# Exploring a minibinder's interface with an IS200-like transposase

A tyrosine sits on a short loop between a helix and a strand, with acidic residues on either side. It marks the site studied here, on a transposase IS200-like domain-containing protein from Mucilaginibacter.

The target: MPHSYSSIWIHAIWSTKNREAILTQPLRNEVYKVINEIAVDHEIYLDCINGVEDHVHLLIRLRTDQCVSDVVKIIKGNSWEHFKKDVEKYVSWQDGFAAFSVSADNLKRVRSYIYNQEKHHKNKSFAEELKEIKAGIKSFM

The starting minibinder, 67 residues long: MKFTKEDVEQALKKLRRFGPEGARNLIRQLAKEKQGDDPEALEALLERVEDMDAEELEAFVRSLEEQ

Folding the sequences together gives this model.
């Protein structure tokens, strides 16, 4: 029913299994394409996805009838299923994820932060990044 | 800058499912993946699609398909 209005945005983050650096190019871009297709097929609004070799960031708009854990499970599970048959392109995700709400005023900043992951990680590990985001220091200034 | 048939189909699917904003987001993602060859062309493309409506975006996306 189109009678409700919502602005529910989630910055979701998760890593490869054991933080292994498996998302090299061109596999990394193929993973983004597959995840975009999964999102469309499951009516998940994926605003953007980016990452580096060991983790991904997604900006997702939730409908009022979607929950964040289900959306993440759909994406992780279906993308794993897509790649599991090809030993050379095998992609396995770490259990769990981080998710942070994003206000409408911060969407541009979070989107820009997500697009610039390679620059952010020239000198910073995933663990350091996650620590800063949890503390509220980072992407929203 | 050229998109594969798969890229174009995916962008049109997003346009139909989520409207112009959905298509623009996918176009931006795909363009950033290809930006290593010509960053000025990438920036011009990103600025151009920001103002396009659904009909303009469909025509634009189809024009980017490699032959």
């Amino acid at each position: 029913m189109p009678h409700s209005y919502s602005s529910i945005w989630i910055h979701a983050i998760w890593s490869t299994k054991n933080r292994e650096a498996i998302l090299t190019q061109p596999l990394r871009n193929e993973v983004y394409k597959v995840i975009n297709e999964i999102a469309v097929d499951h009516e998940i609004y994926l605003d953007c996805i980016n990452g580096v070799e060991d983790h991904v960031h997604l900006l997702i708009r939730l409908r009022t009838d979607q929950c964040v854990s289900d959306v993440v499970k759909i994406i992780k599970g279906n993308s794993w299923e897509h790649f599991k048959k090809d030993v050379e392109k095998y992609v396995s995700w770490q259990d769990g994820f981080a998710a942070f709400s994003v206000s409408a005023d911060n969407l541009k900043r979070v989107r820009s932060y997500i697009y610039n992951q390679e620059k952010h990680h020239k000198n910073k590990s995933f663990a350091e990044e996650l620590k800063e985001i949890k503390a509220g220091i980072k992407s929203f200034m | 800058m050229k998109f594969t048939k798969e890229d174009v189909e995916q962008a049109l699917k997003k346009l139909r499912r989520f409207g112009p904003e959905g298509a623009r987001n996918l176009i931006r993602q795909l363009a950033k993946e290809k930006q290593g060859d010509d960053p000025e062309a990438l920036e011009a493309l990103l600025e151009r699609v920001e103002d396009m409506d659904a009909e303009e975006l469909e025509a634009f996306v189809r024009s980017l398909e490699e032959q």

All structures and changes in binding are computed predictions, not measurements. Each variant is made from and compared with the working design, the best one so far.

## K32->R

Binder K32, on helix 2, rests against target Y115. Where does an arginine here stand? Level with the starting design in predicted binding, so K32 stays. Arginine leans on the same ring, apparently doing the same job.

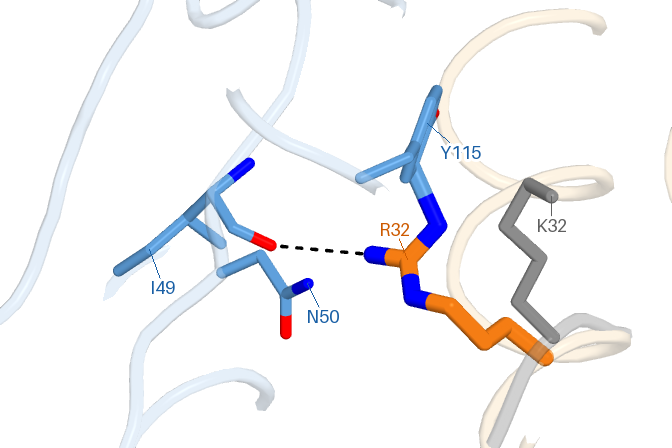
K32->R near target N50 and Y115, with the old side chain gray, the new one orange and target residues blue. Each close-up shows one of several predicted models, with close polar atoms joined by dashes; the text follows the consensus of the predictions, so the two can differ.

## N25->K

Binder N25, on helix 2, hydrogen-bonds to target Y45, the loop tyrosine, and to D47. Is lysine an upgrade? No, a large predicted downgrade, with no reliable bound arrangement. Although its charge complements D47, lysine is probably too long to replace asparagine's close-range bonds.

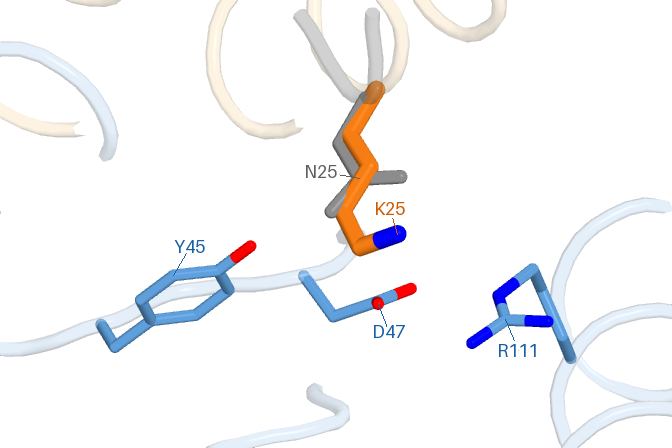
N25->K beside target Y45, D47 and R111.

## R17->N, F18->Y and R28->I

On binder helix 1, R17 hydrogen-bonds to target V40's backbone, while F18 covers V40 and loop residues E43, I44 and Y45. On helix 2, R28 touches target Y115 and lies near the like-charged R111.

Which way do these substitutions shift predicted affinity? Sharply downward. No convincing complex emerges, so the blame cannot be assigned.

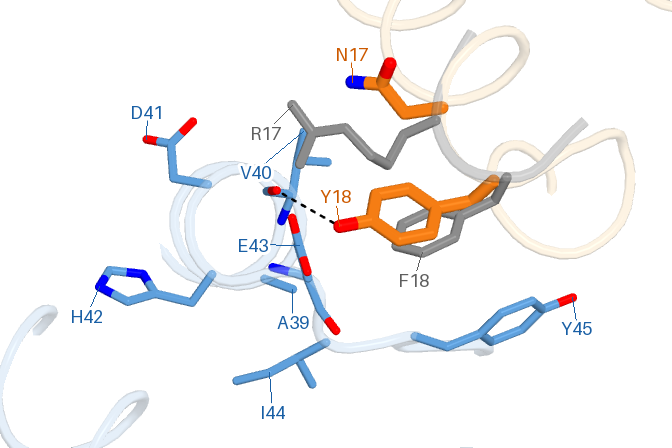
R17->N and F18->Y along target residues A39 to Y45.

## D7->E and L30->F

Binder D7, on helix 1, forms a salt bridge with target K33, which L30 on helix 2 only grazes. Where does this variant stand? Far ahead in predicted binding, and it becomes the working design.

E7 keeps the salt bridge, and both new side chains press against K33. Covering the lysine's hydrocarbon stem may outweigh the loss of binder K14's hydrogen bond to target N36.

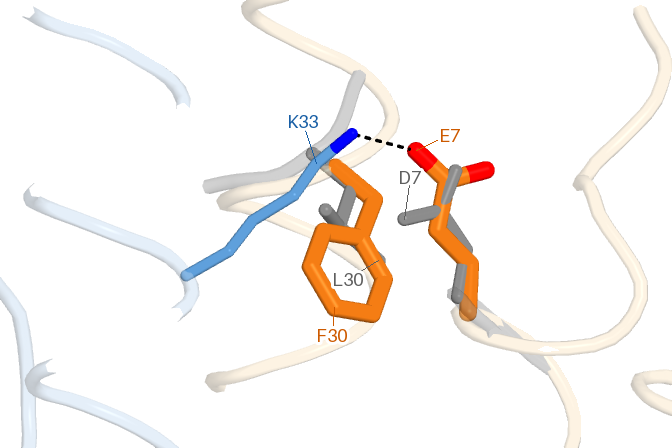
D7->E and L30->F around target K33.

## E21->M, R28->P and E33->D

Along binder helix 2, E21 brushes target Y45, R28 meets Y115, and E33 touches N29 while pairing with target K33. Is this trio an upgrade? No, a steep predicted downgrade, leaving the binder's placement uncertain. Proline may disrupt the helix, though its effect is not isolated.

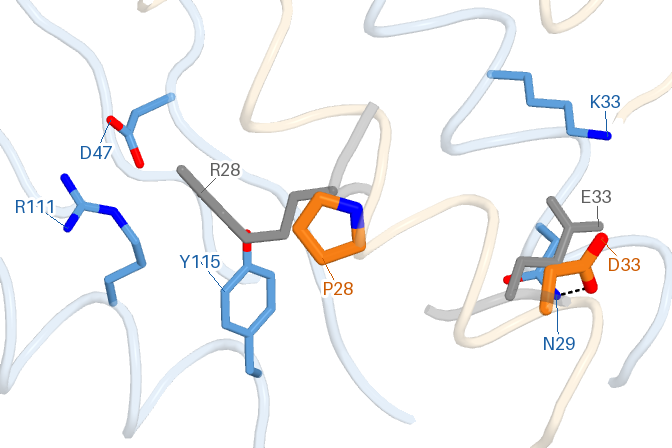
E33->D and R28->P with target N29, K33 and Y115.

## E7->W

Binder E7 lies against target K33 and pairs with its charge. Which way does tryptophan move affinity? Far downward, the prediction says, with no dependable fit. The bulky, neutral ring cannot form the salt bridge and may crowd the lysine.

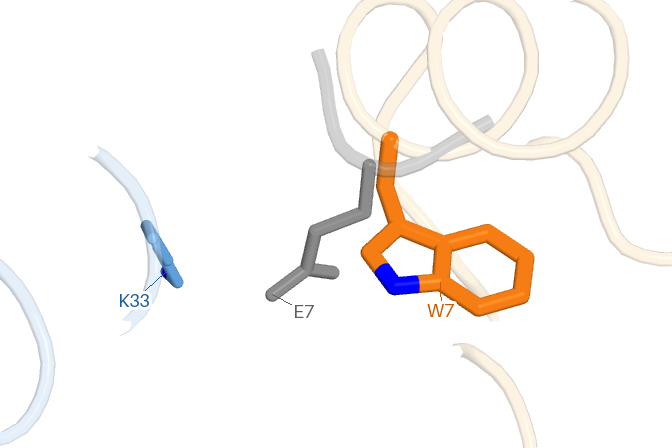
E7->W next to target K33.

## Q10->L

Binder Q10, on helix 1, hydrogen-bonds to target K33's backbone and touches E37. Where does leucine place the design? Far ahead in modelled binding, so it is carried forward.

L10 nestles against target N36, E37 and V40. Burying the valine and its neighbors' carbon atoms seems worth more than the hydrogen bond.

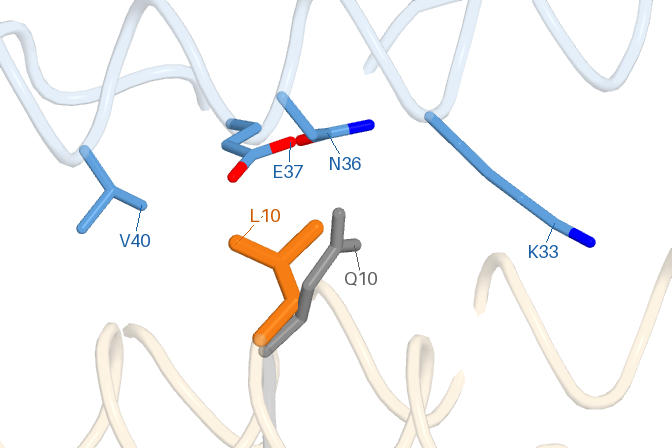
Q10->L against target K33, N36, E37 and V40.

## R17->K and R28->Y

Binder R17 bonds to target V40's backbone, and R28 rests on target Y115. Is this pair an upgrade? No, a predicted downgrade.

K17 keeps the backbone bond and adds packing and a salt bridge to target E43, while Y28 stays on Y115. Target Y45 trades its hydrogen bond with binder N25 for one with binder G22's backbone, which may signal a less favorable seating.

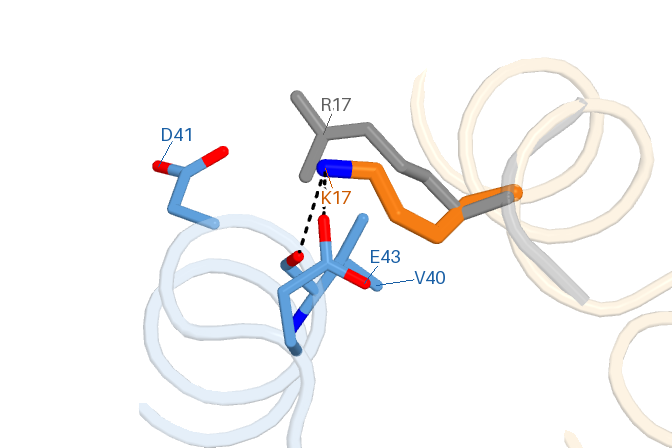
R17->K near target V40, D41 and E43.

## F30->L and A54->E

Binder F30 lies on target K33, whereas A54, on helix 4, makes no lasting contact. Which way does affinity go? Neither way, as computed, and the working design stays.

L30 now also packs against K33, and E54 stays off the interface. This suggests that D7->E supplied most of the earlier joint gain.

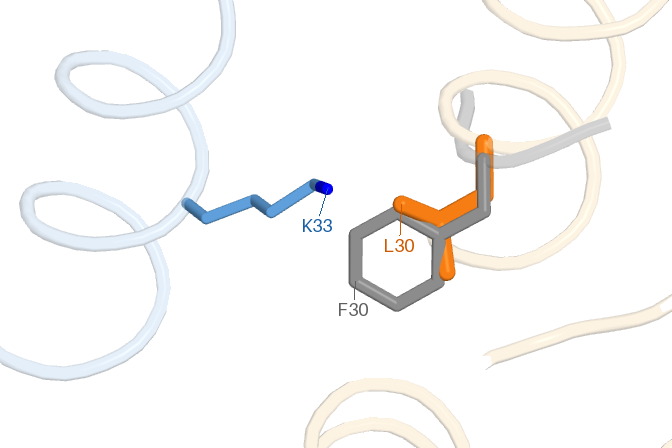
F30->L beside target K33.

## R17->K

This time binder R17, bonded to target V40's backbone, changes alone. Where does the variant stand? About level in predicted binding, and it is not kept.

K17 again adds the salt bridge to target E43, while binder Q29 loses its packing against target I49. Exposed charge pairs often gain little, because water already solvates them well.

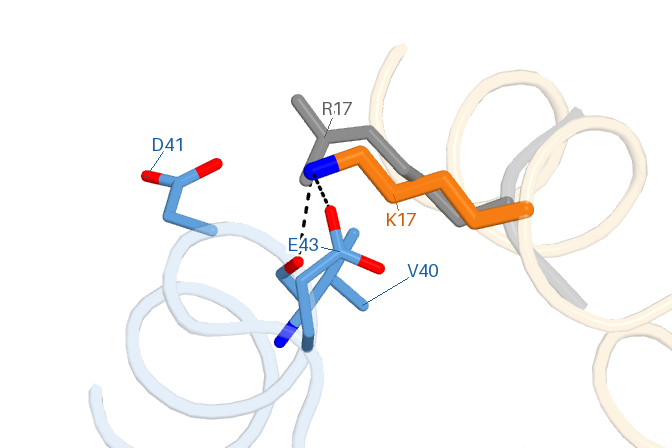
R17->K with target V40, D41 and E43.

## K14->R, N25->Q and Q29->M

Binder K14, on helix 1, touches target V40 and bonds to L46's backbone. On helix 2, N25 bonds to target Y45 and D47, and Q29 to I49's backbone. Is changing all three an upgrade? No, a major predicted downgrade.

R14 preserves the lysine's contacts, but Q25 and M29 merely skim the target. Their lost hydrogen bonds are the likely cost, despite a new one from binder E33 to target N29.

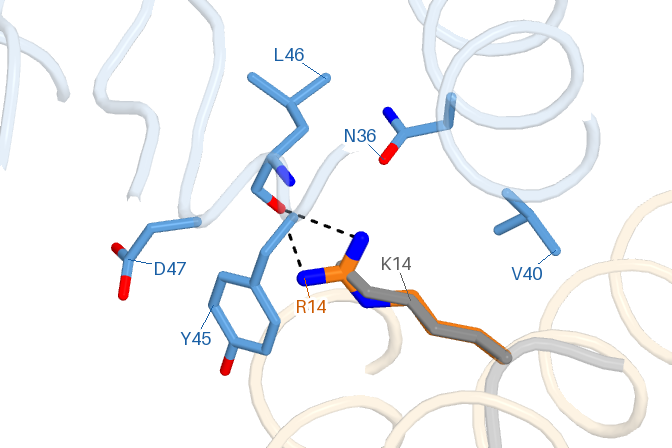
K14->R among target N36, V40 and L46.

## F18->M and E33->K

Binder F18 spans target V40, E43, I44 and Y45, and binder E33 touches target N29. Which way does expected affinity shift? Steeply downward.

M18 misses Y45, and the new lysine turns to target Y32 and N50. Binder R17, R28 and Q29 also lose contacts, suggesting a disturbance across both helices.

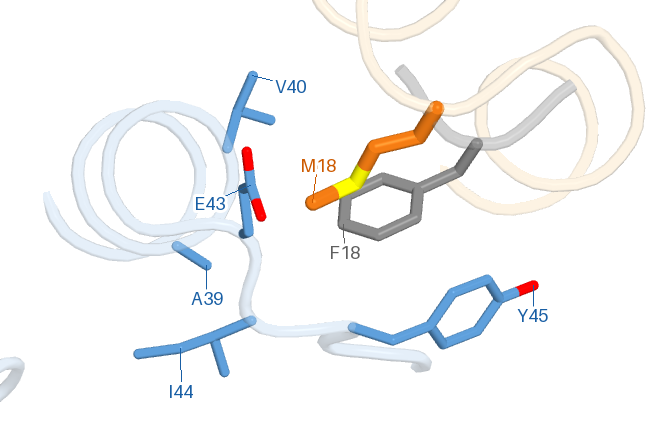
F18->M facing target V40, E43, I44 and Y45.

## K32->L and E33->K

Binder K32 and E33 rest on target Y115 and N29, respectively. Where does this variant land? Behind the working design in predicted binding.

L32 holds on to Y115, the new lysine again leaves N29 for target Y32 and N50, and binder Q29's packing slips from target I49 to C48. The charge reversal is a recurring suspect, but is not tested alone.

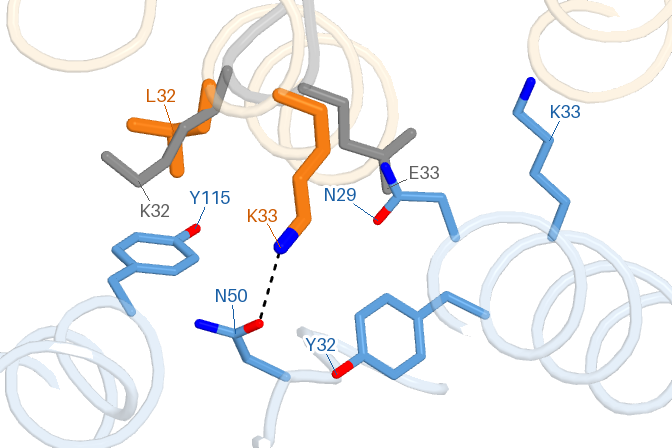
K32->L and E33->K with target N29, Y32, N50 and Y115.

## N25->Y, L26->Q and K32->W

On binder helix 2, N25 bonds to target Y45 and D47, L26 touches N36, and K32 meets Y115. Is this set an upgrade? No, a large computed downgrade.

All three positions keep their neighbors, and W32 also reaches target N50, but Y25 makes neither of asparagine's hydrogen bonds. That loss may outweigh new bonds from binder K14 and R28.

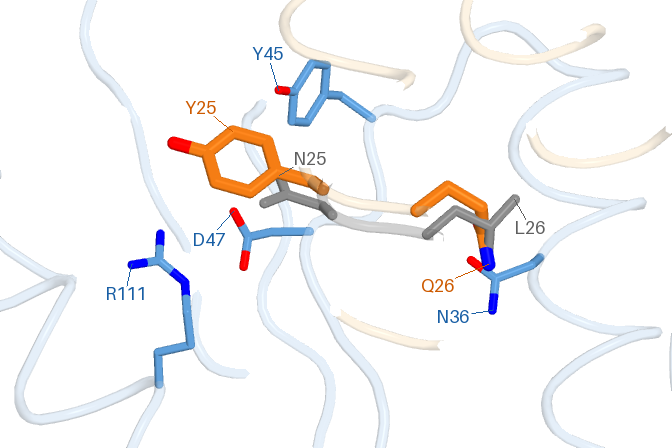
N25->Y and L26->Q near target N36, Y45 and D47.

## K13->R

Binder K13, on helix 1, lies across target V40 and forms a salt bridge with D41. Which way does arginine push affinity? Neither way appreciably in the prediction, so K13 remains. R13 repeats those contacts, and a new bridge from binder R17 to target E43 seems to add little.

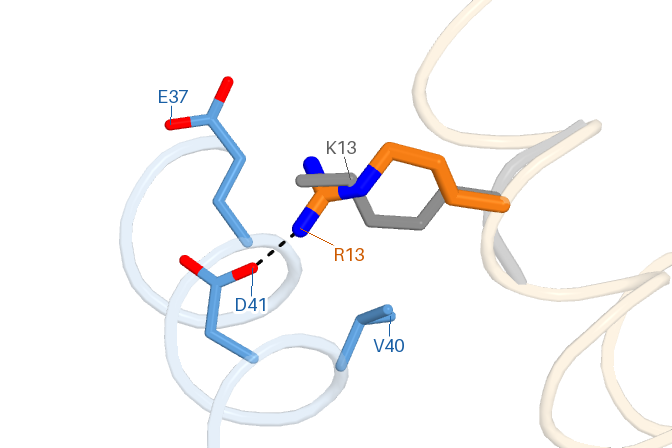
K13->R beside target E37, V40 and D41.

## R17->K, R28->Y and K32->R

Binder R17 bonds to target V40's backbone, while R28 and K32 both touch target Y115. Where does this combination stand? Ahead in predicted binding, and all three substitutions join the working design.

K17 bridges to target E43, Y28 lies against Y115, and R32 both contacts Y115 and hydrogen-bonds to its backbone. K32->R alone was neutral in the starting design, and the other two together were unfavorable, so the effects appear interdependent. Perhaps Y28 helps position the arginine.

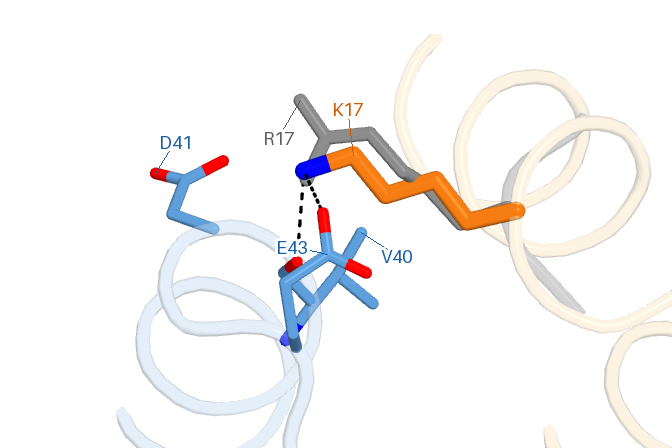
R17->K alongside target V40, D41 and E43.

## G22->Q

Binder G22, on helix 2, only just reaches target Y45. Is glutamine an upgrade? No, a severe predicted downgrade.

Q22 presses on Y45, while binder N25 loses its bond to that tyrosine and Q29 its bond to target I49. Despite new polar contacts from helix 1, the added bulk probably wedges helix 2 away.

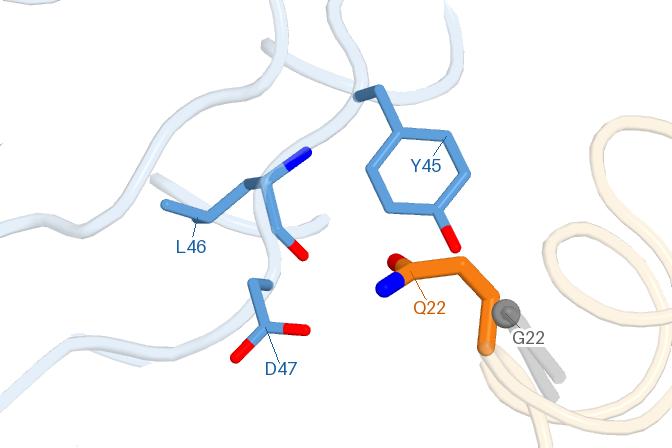
G22->Q against target Y45, L46 and D47.

## L26->R and E33->V

Binder L26 sits against target N36, and binder E33 against target N29. Which way does modelled affinity move? Strongly downward.

Binder R26 and K14 gain hydrogen bonds to N36, but V33 finds no stable partner and K17 loses its bond to target V40. The new polar contacts apparently fail to repay the lost packing, though either substitution could be responsible.

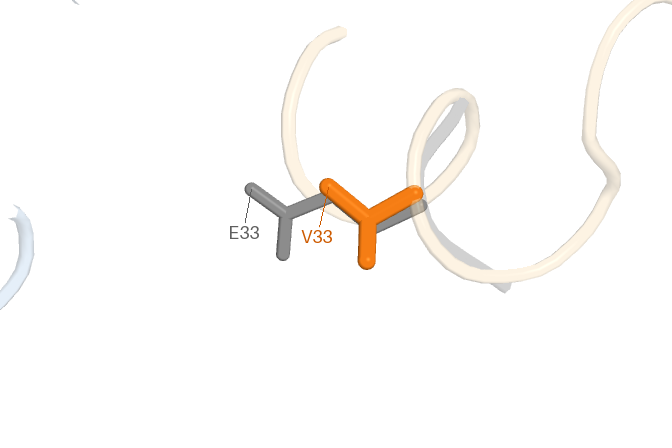
E33->V, with the old binder overlaid on the new pose and no target residue close enough to draw.

## L10->Y and K14->W

Binder L10 contacts target N36, E37 and V40, while K14 touches V40 and bonds to target L46's backbone. Where do two aromatics leave the design? Far behind in predicted binding, without a trustworthy complex. The rings may overcrowd the space around V40.

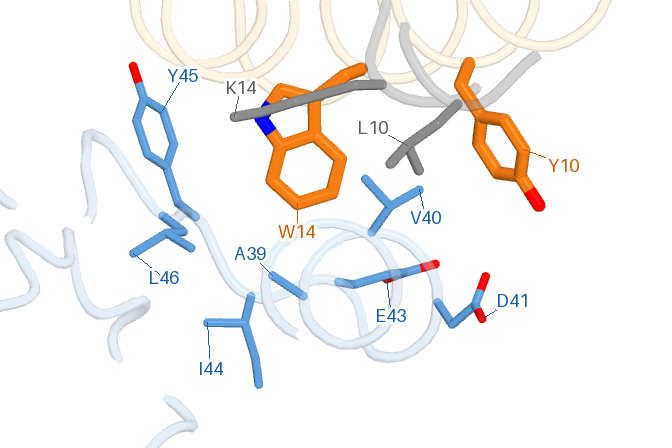
L10->Y and K14->W around target V40, Y45 and L46.

## The final design and what this target wants

The best design overall: MKFTKEEVELALKKLRKFGPEGARNLIYQFAREKQGDDPEALEALLERVEDMDAEELEAFVRSLEEQ

It carries D7->E, Q10->L, R17->K, R28->Y, L30->F and K32->R. Its interface is modelled with confidence, and its predicted binding is far better than the starting design's.

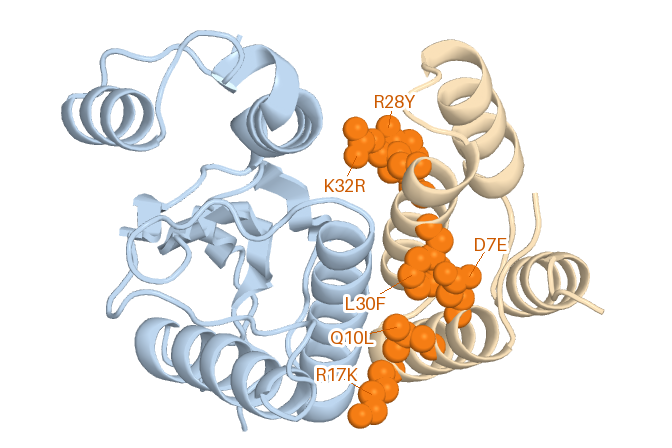
The final complex, with the target pale blue, the binder pale orange and side chains that differ from the start as orange spheres.

On binder helix 1, the predictions favor glutamate at 7 beside target K33 and, most clearly, leucine at 10 against target N36, E37 and V40. Lysine or arginine serves at 13 and 17, near target D41 and E43. Lysine at 14 and phenylalanine at 18 hold the target loop, although neither is varied alone.

On helix 2, they favor glycine at 22 to leave room for target Y45, asparagine at 25 to bond with it, and glutamine at 29 to reach target I49's backbone. Leucine at 26 and glutamate at 33 look worth keeping, and 30 accepts leucine or phenylalanine. Tyrosine at 28 and arginine at 32 suit target Y115 when introduced together with lysine at 17.

The predictions discourage added bulk at 7 or 22 and longer side chains at 25. Less directly, they argue against large rings at 10 and 14, proline within helix 2 and lysine at 33. Extra contacts alone are a poor guide, since several variants gain some while disturbing the existing fit and fall behind in predicted binding.